The target is a ribosome recycling factor domain-containing protein.

Target sequence: MNDEFDIENIRKRMNGALESVKNDFKSLRTGRASSSILDNITVEVYGSKLPISQCATINIPEPRLITINVWDKENVSAIEKSIQNSGLGINPVTEGNLITSSIT

Starting nanobody, numbered sequentially along the chain: QVQLVESGGGLVRTGGSLRLSCAASGSDSTIAIAKWYRQAPGLQREWIATILLDGTAVYASSVEGRFTGSRENEETVYLYLNNLEPEDTAVYYCEVIAKATGESYWGQGTQVTVSS

The two are predicted to dock like this:
């Protein structure tokens, strides 16, 4: 049977893509913090969906630490929940306007 | 301390336009977030717009398409009120959140009156 789309080649490509994704997750779990890790997280505030960077100052004071200084105190809870629900495995801890997250 | 000066209100006919201004001054007066509210007689204060640090604005559905918020600079924002209707008659308030401190400051309000 001539598999015109070459199932074995497709399977190899799919396995390679899966392995790349697994390596990216492992790098995140053991790598250095980057503000880009939050780029895809949106927060529902002011009746709109906004990226965290439009609601807070994001800093990386240490290799595995992200700090998020929320400008509007009313948004702190919403931002914290959005981070928790993102599935990135980041453990936010909140004190006042400041959300601190460590990457494990 | 941050001090706010609100201006631009007044009397205008239905269909008219006004530009409200909110200017912060004092030490550490950079505005991270500016919010516009209004309060008509006998009603609760209503949020109508928020202007972010980068100048992006978001609006309540009641004013979207007619009102435009903008940021002149780090210390001054505007609210353009277009196609005004009598139902827009209210005292308009500016609240700013200072970037350096996260503290909130309010103006004293400016009256907007829209005649038929």
């Amino acid at each position: 049977m001539n598999d015109e789309f070459d199932i074995e080649n497709i399977r190899k490509r799919m396995n390679g893509a899966l392995e790349s994704v697994k390596n990216d997750f492992k790098s995140l779990r053991t790598g250095r913090a980057s503000s880009s890790i939050l780029d895809n997280i949106t927060v529902e505030v002011y009746g709109s969906k906004l990226p965290i960077s439009q609601c807070a100052t994001i800093n990386i004071p240490e290799p595995r630490l992200i700090t998020i200084n929320v400008w509007d105190k009313e948004n702190v809870s919403a931002i914290e929940k959005s981070i928790q629900n993102s599935g990135l495995g980041i453990n936010p801890v909140t004190e006042g306007n400041l959300i601190t997250s460590s990457i494990t | 301390q941050v001090q706010l000066v609100e201006s631009g209100g007044g009397l205008v006919r239905t269909g008219g336009s006004l530009r409200l201004s909110c200017a912060a001054s004092g030490s550490d007066s950079t505005i991270a977030i500016a919010k516009w509210y209004r309060q008509a007689p006998g009603l609760q204060r209503e949020w109508i717009a928020t202007i972010l640090l980068d100048g992006t604005a978001v609006y309540a559905s009641s004013v979207e398409g007619r009102f435009t918020g903008s940021r002149e600079n780090e210390e001054t924002v505007y609210l353009y009120l277009n196609n005004l209707e009598p139902e827009d008659t209210a005292v308009y308030y500016c609240e700013v959140i200072a970037k350096a401190t996260g503290e909130s400051y309010w103006g004293q309000g400016t009256q907007v009156t829209v005649s038929s």

Every structure and binding outcome here comes from computation, not measurement.

The binder's Asp54, in CDR2, only grazes the target's Gln54. How does D54A affect the favourability of binding?

Prediction: It is essentially unaffected, and the swap is not kept. Ala54 has no lasting contact. Target Gln54 gains a hydrogen bond from binder Thr56 and loses its packing with binder Leu52, changes that may offset each other.

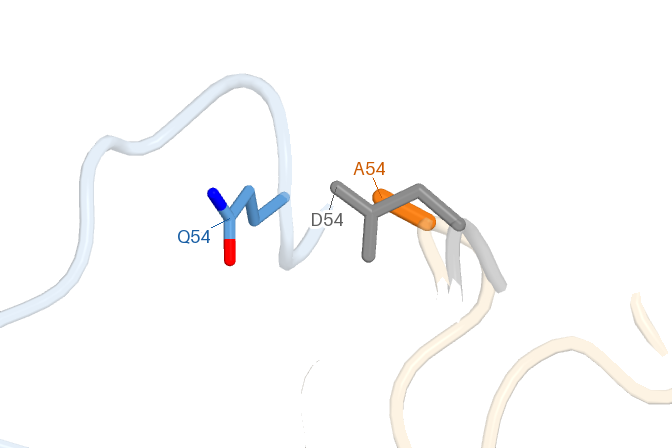
D54A beside target Gln54, with the old side chain gray, the new one orange and the target blue. Throughout, dashed lines are the polar contacts of just the one model drawn; the description keeps to bonds found in a majority of the models.

The binder's Thr50, in CDR2, rests against the target's Tyr46. After T50Y, how well does the nanobody bind?

Prediction: Probably less well, so Thr50 stays. Tyr50 still meets target Tyr46, but binder Lys35 and Trp47 no longer do. Binder Ile33 shifts from target Trp71 to Tyr46, while binder Ile97 picks up Trp71. The added ring seems to crowd out its neighbours.

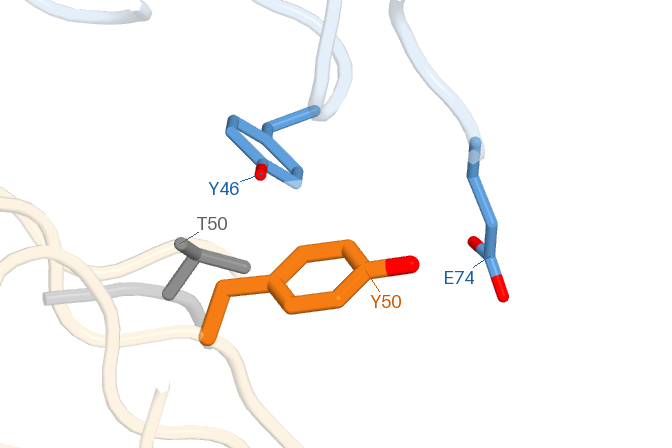
T50Y with target Tyr46 and Glu74.

T50H puts histidine in place of the same threonine against target Tyr46. Does this raise, lower or preserve binding?

Prediction: It lowers it sharply, and the swap is dropped. The complex cannot be modelled with confidence, so there are no contacts to interpret. Even this smaller, polar ring may be too bulky.

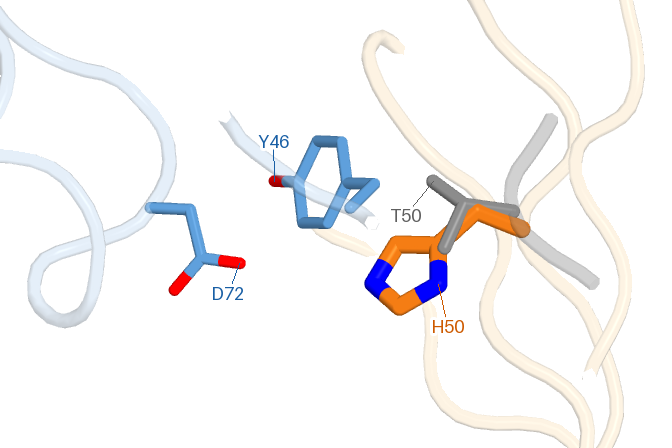
T50H with target Tyr46 and Asp72.

The binder's Leu53, in CDR2, lies against Trp71 in a target loop. What happens to binding with L53F?

Prediction: It probably deteriorates, and Leu53 remains. Phe53 only brushes target Gln54 and Trp71. Binder Ile97 gains contact with Trp71, while binder Leu52 loses Gln54. A rigid ring may fit this side of the tryptophan less well than an aliphatic chain.

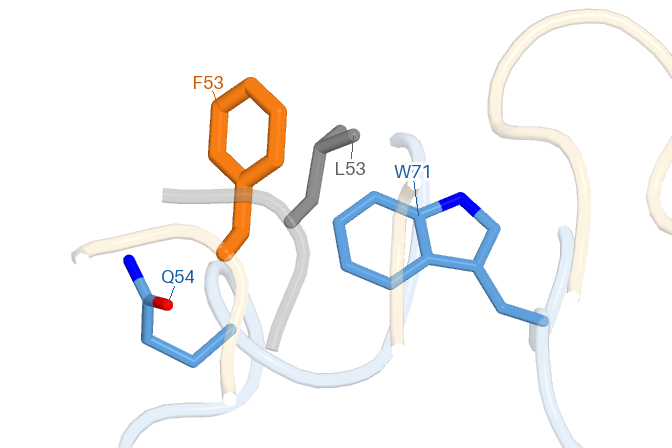
L53F with target Gln54 and Trp71.

The binder's Leu52, in CDR2, touches the target's Leu50 and Gln54. Is the L52F candidate expected to keep, gain or lose binding?

Prediction: It is likely to lose a great deal, and is set aside. No reliable arrangement of the two proteins emerges. Phenylalanine is also hydrophobic, so size or shape is the likelier problem.

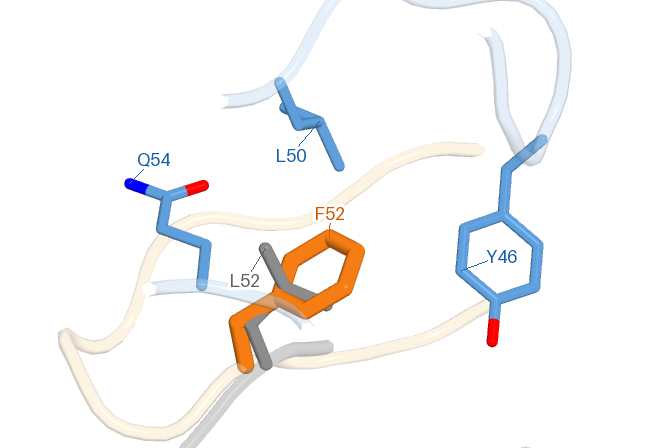
L52F with target Tyr46, Leu50 and Gln54.

L53I moves the branch point of the CDR2 leucine that contacts target Trp71. Is it beneficial, detrimental or neutral?

Prediction: Neutral, and the working design is unchanged. Ile53 holds on to Trp71, which binder Ile97 also reaches, while binder Leu52 loses target Gln54. Those same two shifts accompany L53F, suggesting that phenylalanine's trouble is its own poor contact with Trp71.

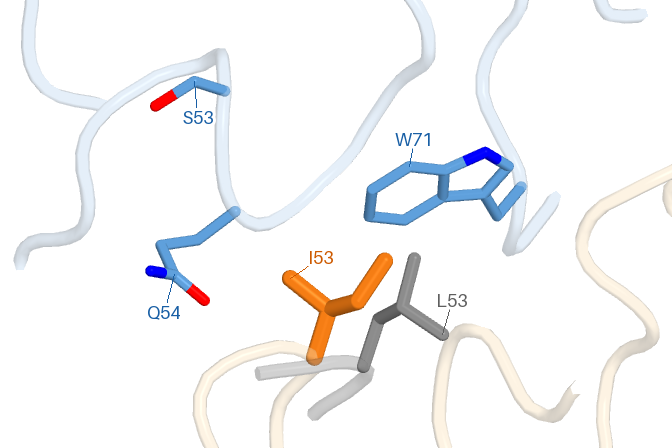
L53I with target Ser53, Gln54 and Trp71.

T50F replaces the CDR2 threonine beside target Tyr46 with a nonpolar ring. How does the favourability of binding respond?

Prediction: It goes down steeply, so the swap is discarded. The model offers no trustworthy placement of the binder. Three rings of differing polarity all do worse than threonine, which points to limited room.

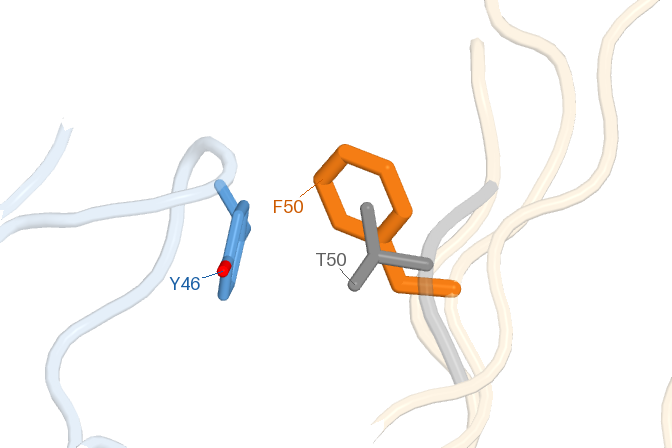
T50F with target Tyr46.

L53A trims the CDR2 leucine on target Trp71 to a methyl group. How well does this candidate bind?

Prediction: Probably far less well, and Leu53 is retained. The modelled complex is too uncertain to show contacts, but alanine is plausibly too short to cover the tryptophan as leucine and isoleucine do.

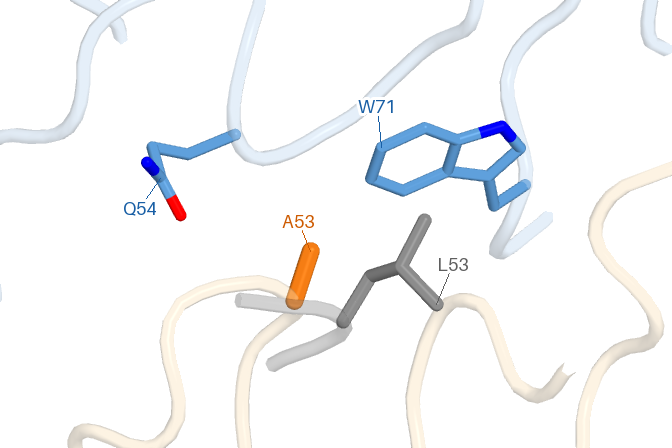
L53A with target Gln54 and Trp71.

The binder's Ile97, in CDR3, sits against the target's Asp72. Does I97L raise, lower or preserve binding?

Prediction: It lowers it, so Ile97 stays. Leu97 still touches Asp72, and binder Leu52 loses target Gln54. That loss also occurs in neutral candidates, so the contacts do not explain the decline.

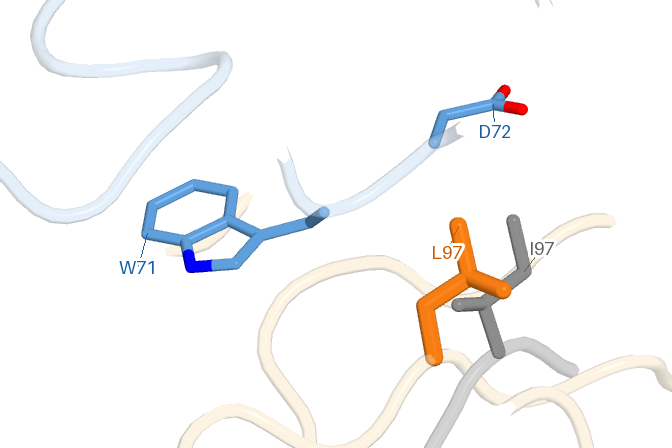
I97L with target Trp71 and Asp72.

The binder's Lys99, in CDR3, has no consistent partner on the target. What happens to binding when the nanobody carries K99L?

Prediction: It probably improves, and K99L joins the working design. Leu99 settles against target Trp71, and binder Thr56 gains a hydrogen bond to target Gln54. Exchanging a flexible, charged chain for a hydrophobic one likely buries more of the tryptophan's ring.

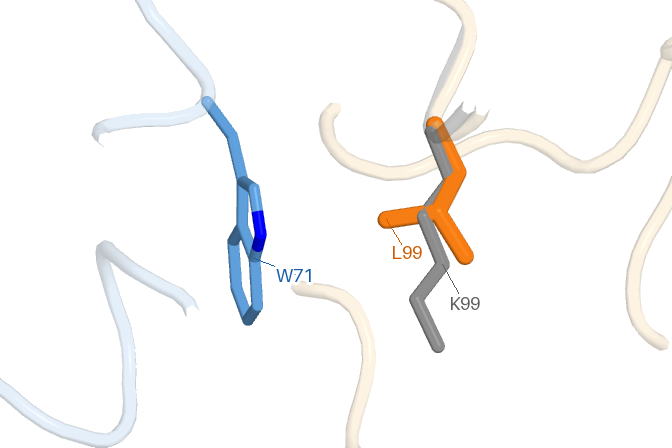
K99L with target Trp71.

The binder's Gly102, also in CDR3, makes only glancing contact with target Trp71. Should adding G102N keep, gain or lose binding?

Prediction: A gain is likely, and G102N is carried forward alongside K99L. Asn102 forms a hydrogen bond with target Asn69 and lies against target Trp71 and Asn97. Its small amide appears to suit this partly polar patch, where glycine has no side chain to offer.

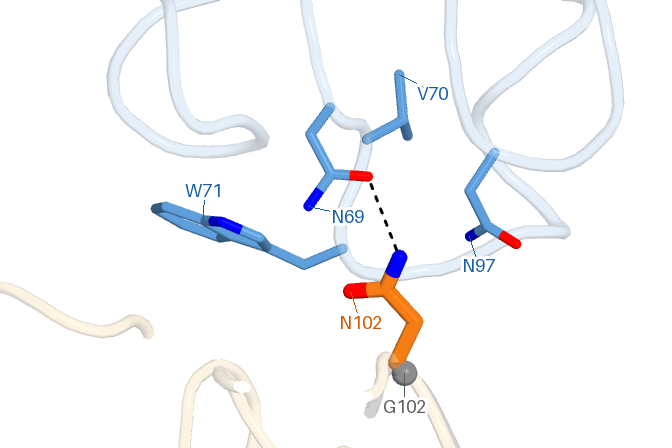
G102N with target Asn69, Val70, Trp71 and Asn97.

I97K puts a positive charge in place of the CDR3 isoleucine touching target Asp72. Which label fits: beneficial, detrimental or neutral?

Prediction: Strongly detrimental, and the swap is left out. No dependable bound structure results, so there is no evidence of a new salt bridge. Since leucine also falls short, the site may need isoleucine's particular shape.

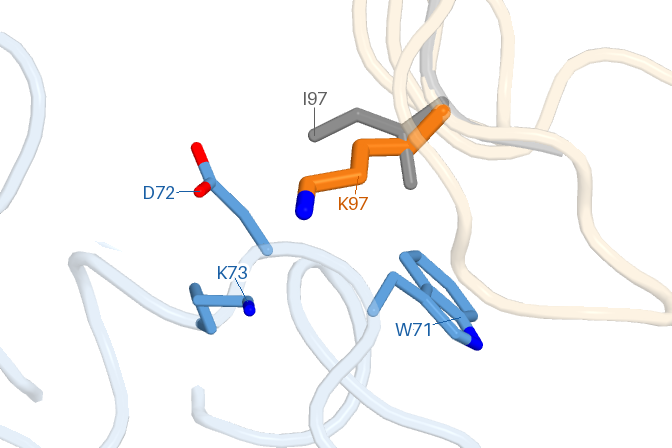
I97K laid onto the working design's pose, with target Trp71, Asp72 and Lys73.

In the working design, Asp54 of CDR2 now forms a hydrogen bond with target Gln54. How is the favourability of binding affected by D54W?

Prediction: It goes down, and Asp54 is kept. Trp54 merely skims target Ser53, Gln54 and Trp71, while binder Leu52 loses both target Leu50 and Gln54. Given the earlier tolerance of alanine, the ring's bulk may matter alongside the lost hydrogen bond.

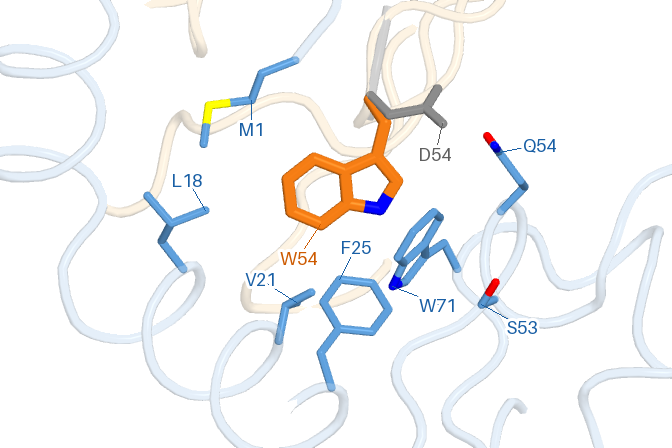
D54W with the old binder laid onto the new pose, among target residues including Ser53, Gln54 and Trp71.

L53R exchanges the CDR2 leucine against target Trp71 for a long, charged side chain. How well does the nanobody bind afterwards?

Prediction: Probably about as well as before, so the swap is not adopted. Arg53 maintains the Trp71 contact. Binder Leu52 gains target Tyr46 and binder Ile97 gains Trp71, but binder Leu52 and Thr56 both let go of target Gln54. Arginine can lie along an aromatic ring, which may let it stand in for leucine.

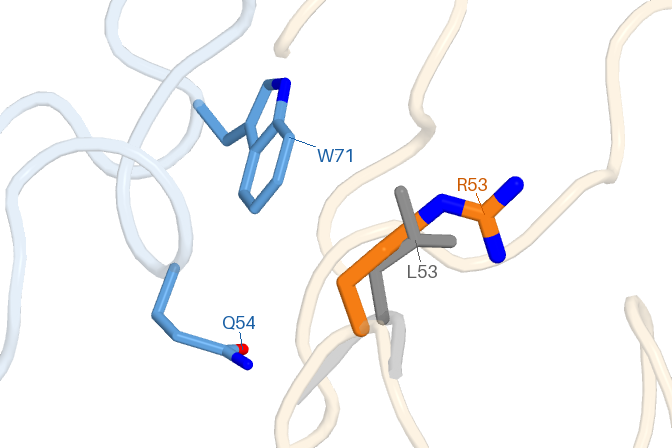
L53R with target Gln54 and Trp71.

The binder's Ala32, in CDR1, is tucked against target Trp71. Does A32Y raise, lower or preserve binding?

Prediction: It lowers it greatly, and Ala32 remains. Tyr32 touches Trp71 and adds a hydrogen bond to target Thr57. However, binder Leu99 loses Trp71, binder Asn102 loses target Asn97, and binder Thr56 loses its bond to target Gln54. The large ring probably displaces CDR3, costing more than one new bond repays.

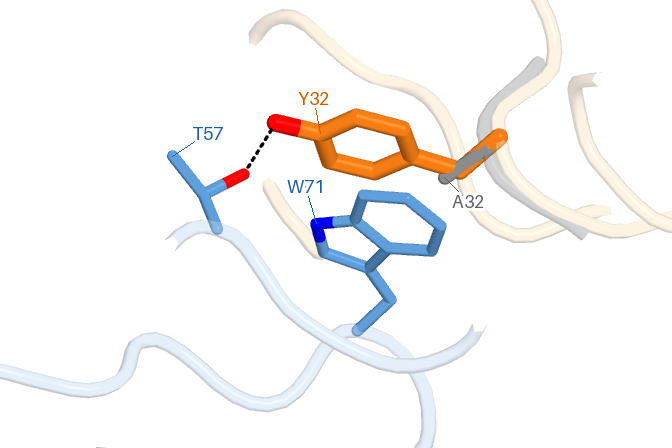
A32Y with target Thr57 and Trp71.

The binder's Leu99, in CDR3, rests on target Trp71. What happens to binding with L99V?

Prediction: It probably deteriorates severely, so Leu99 stays. Val99 hardly reaches Trp71. Target Gln54 loses binder Leu52 and its existing hydrogen bonds with binder Asp54 and Thr56, gaining packing and a backbone hydrogen bond with Asp54 instead. Binder Ile33 also picks up target Tyr46. Valine seems too short, so hydrophobicity alone is unlikely to suffice here.

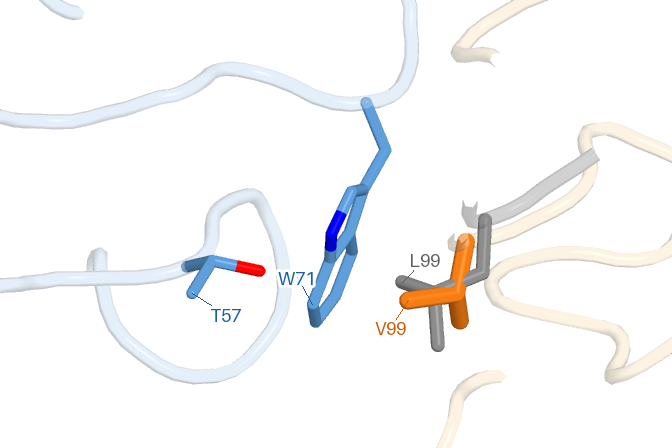
L99V with target Thr57 and Trp71.

The best design overall is K99L/G102N, which has a confidently modelled interface and is predicted to bind far better than the starting nanobody.

Final sequence: QVQLVESGGGLVRTGGSLRLSCAASGSDSTIAIAKWYRQAPGLQREWIATILLDGTAVYASSVEGRFTGSRENEETVYLYLNNLEPEDTAVYYCEVIALATNESYWGQGTQVTVSS

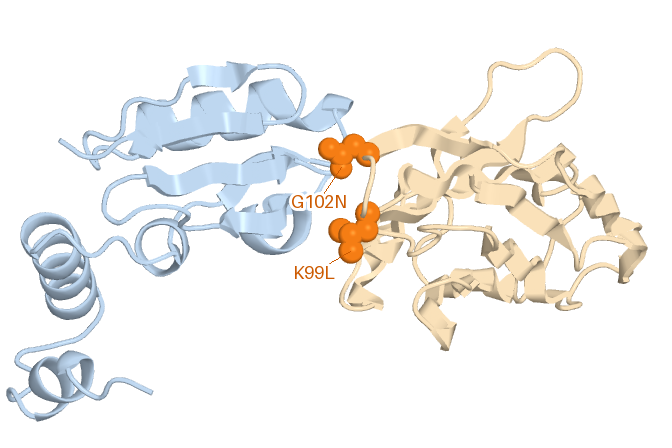
The final complex, with the target pale blue, the binder pale orange and the side chains that differ from the start as orange spheres.

The predictions favour a binder that surrounds the target's Trp71 with closely fitting side chains: a small Ala32, Ile33, a leucine at 99, and leucine, isoleucine or arginine at 53. The binder's Asn102 extends this patch with a hydrogen bond to target Asn69, and its Ile97 suits target Asp72.

Around target Tyr46, the favoured binder keeps a compact Thr50 among Lys35, Trp47 and Val58. Lys35 also forms salt bridges with target Asp72 and Glu74, although it, Ile33, Trp47 and Val58 are untested by swaps. The binder's Leu52 covers target Leu50 and Gln54, while its polar Asp54 and Thr56 supply hydrogen bonds to that glutamine.

On the binder, the predictions argue against the aromatic rings tried at 32, 50, 52, 53 and 54, against shortening the leucines at 53 and 99, and against leucine or lysine at 97. They favour leaving the well-packed positions alone and adding side chains of suitable reach where CDR3 passes close to the target's Trp71.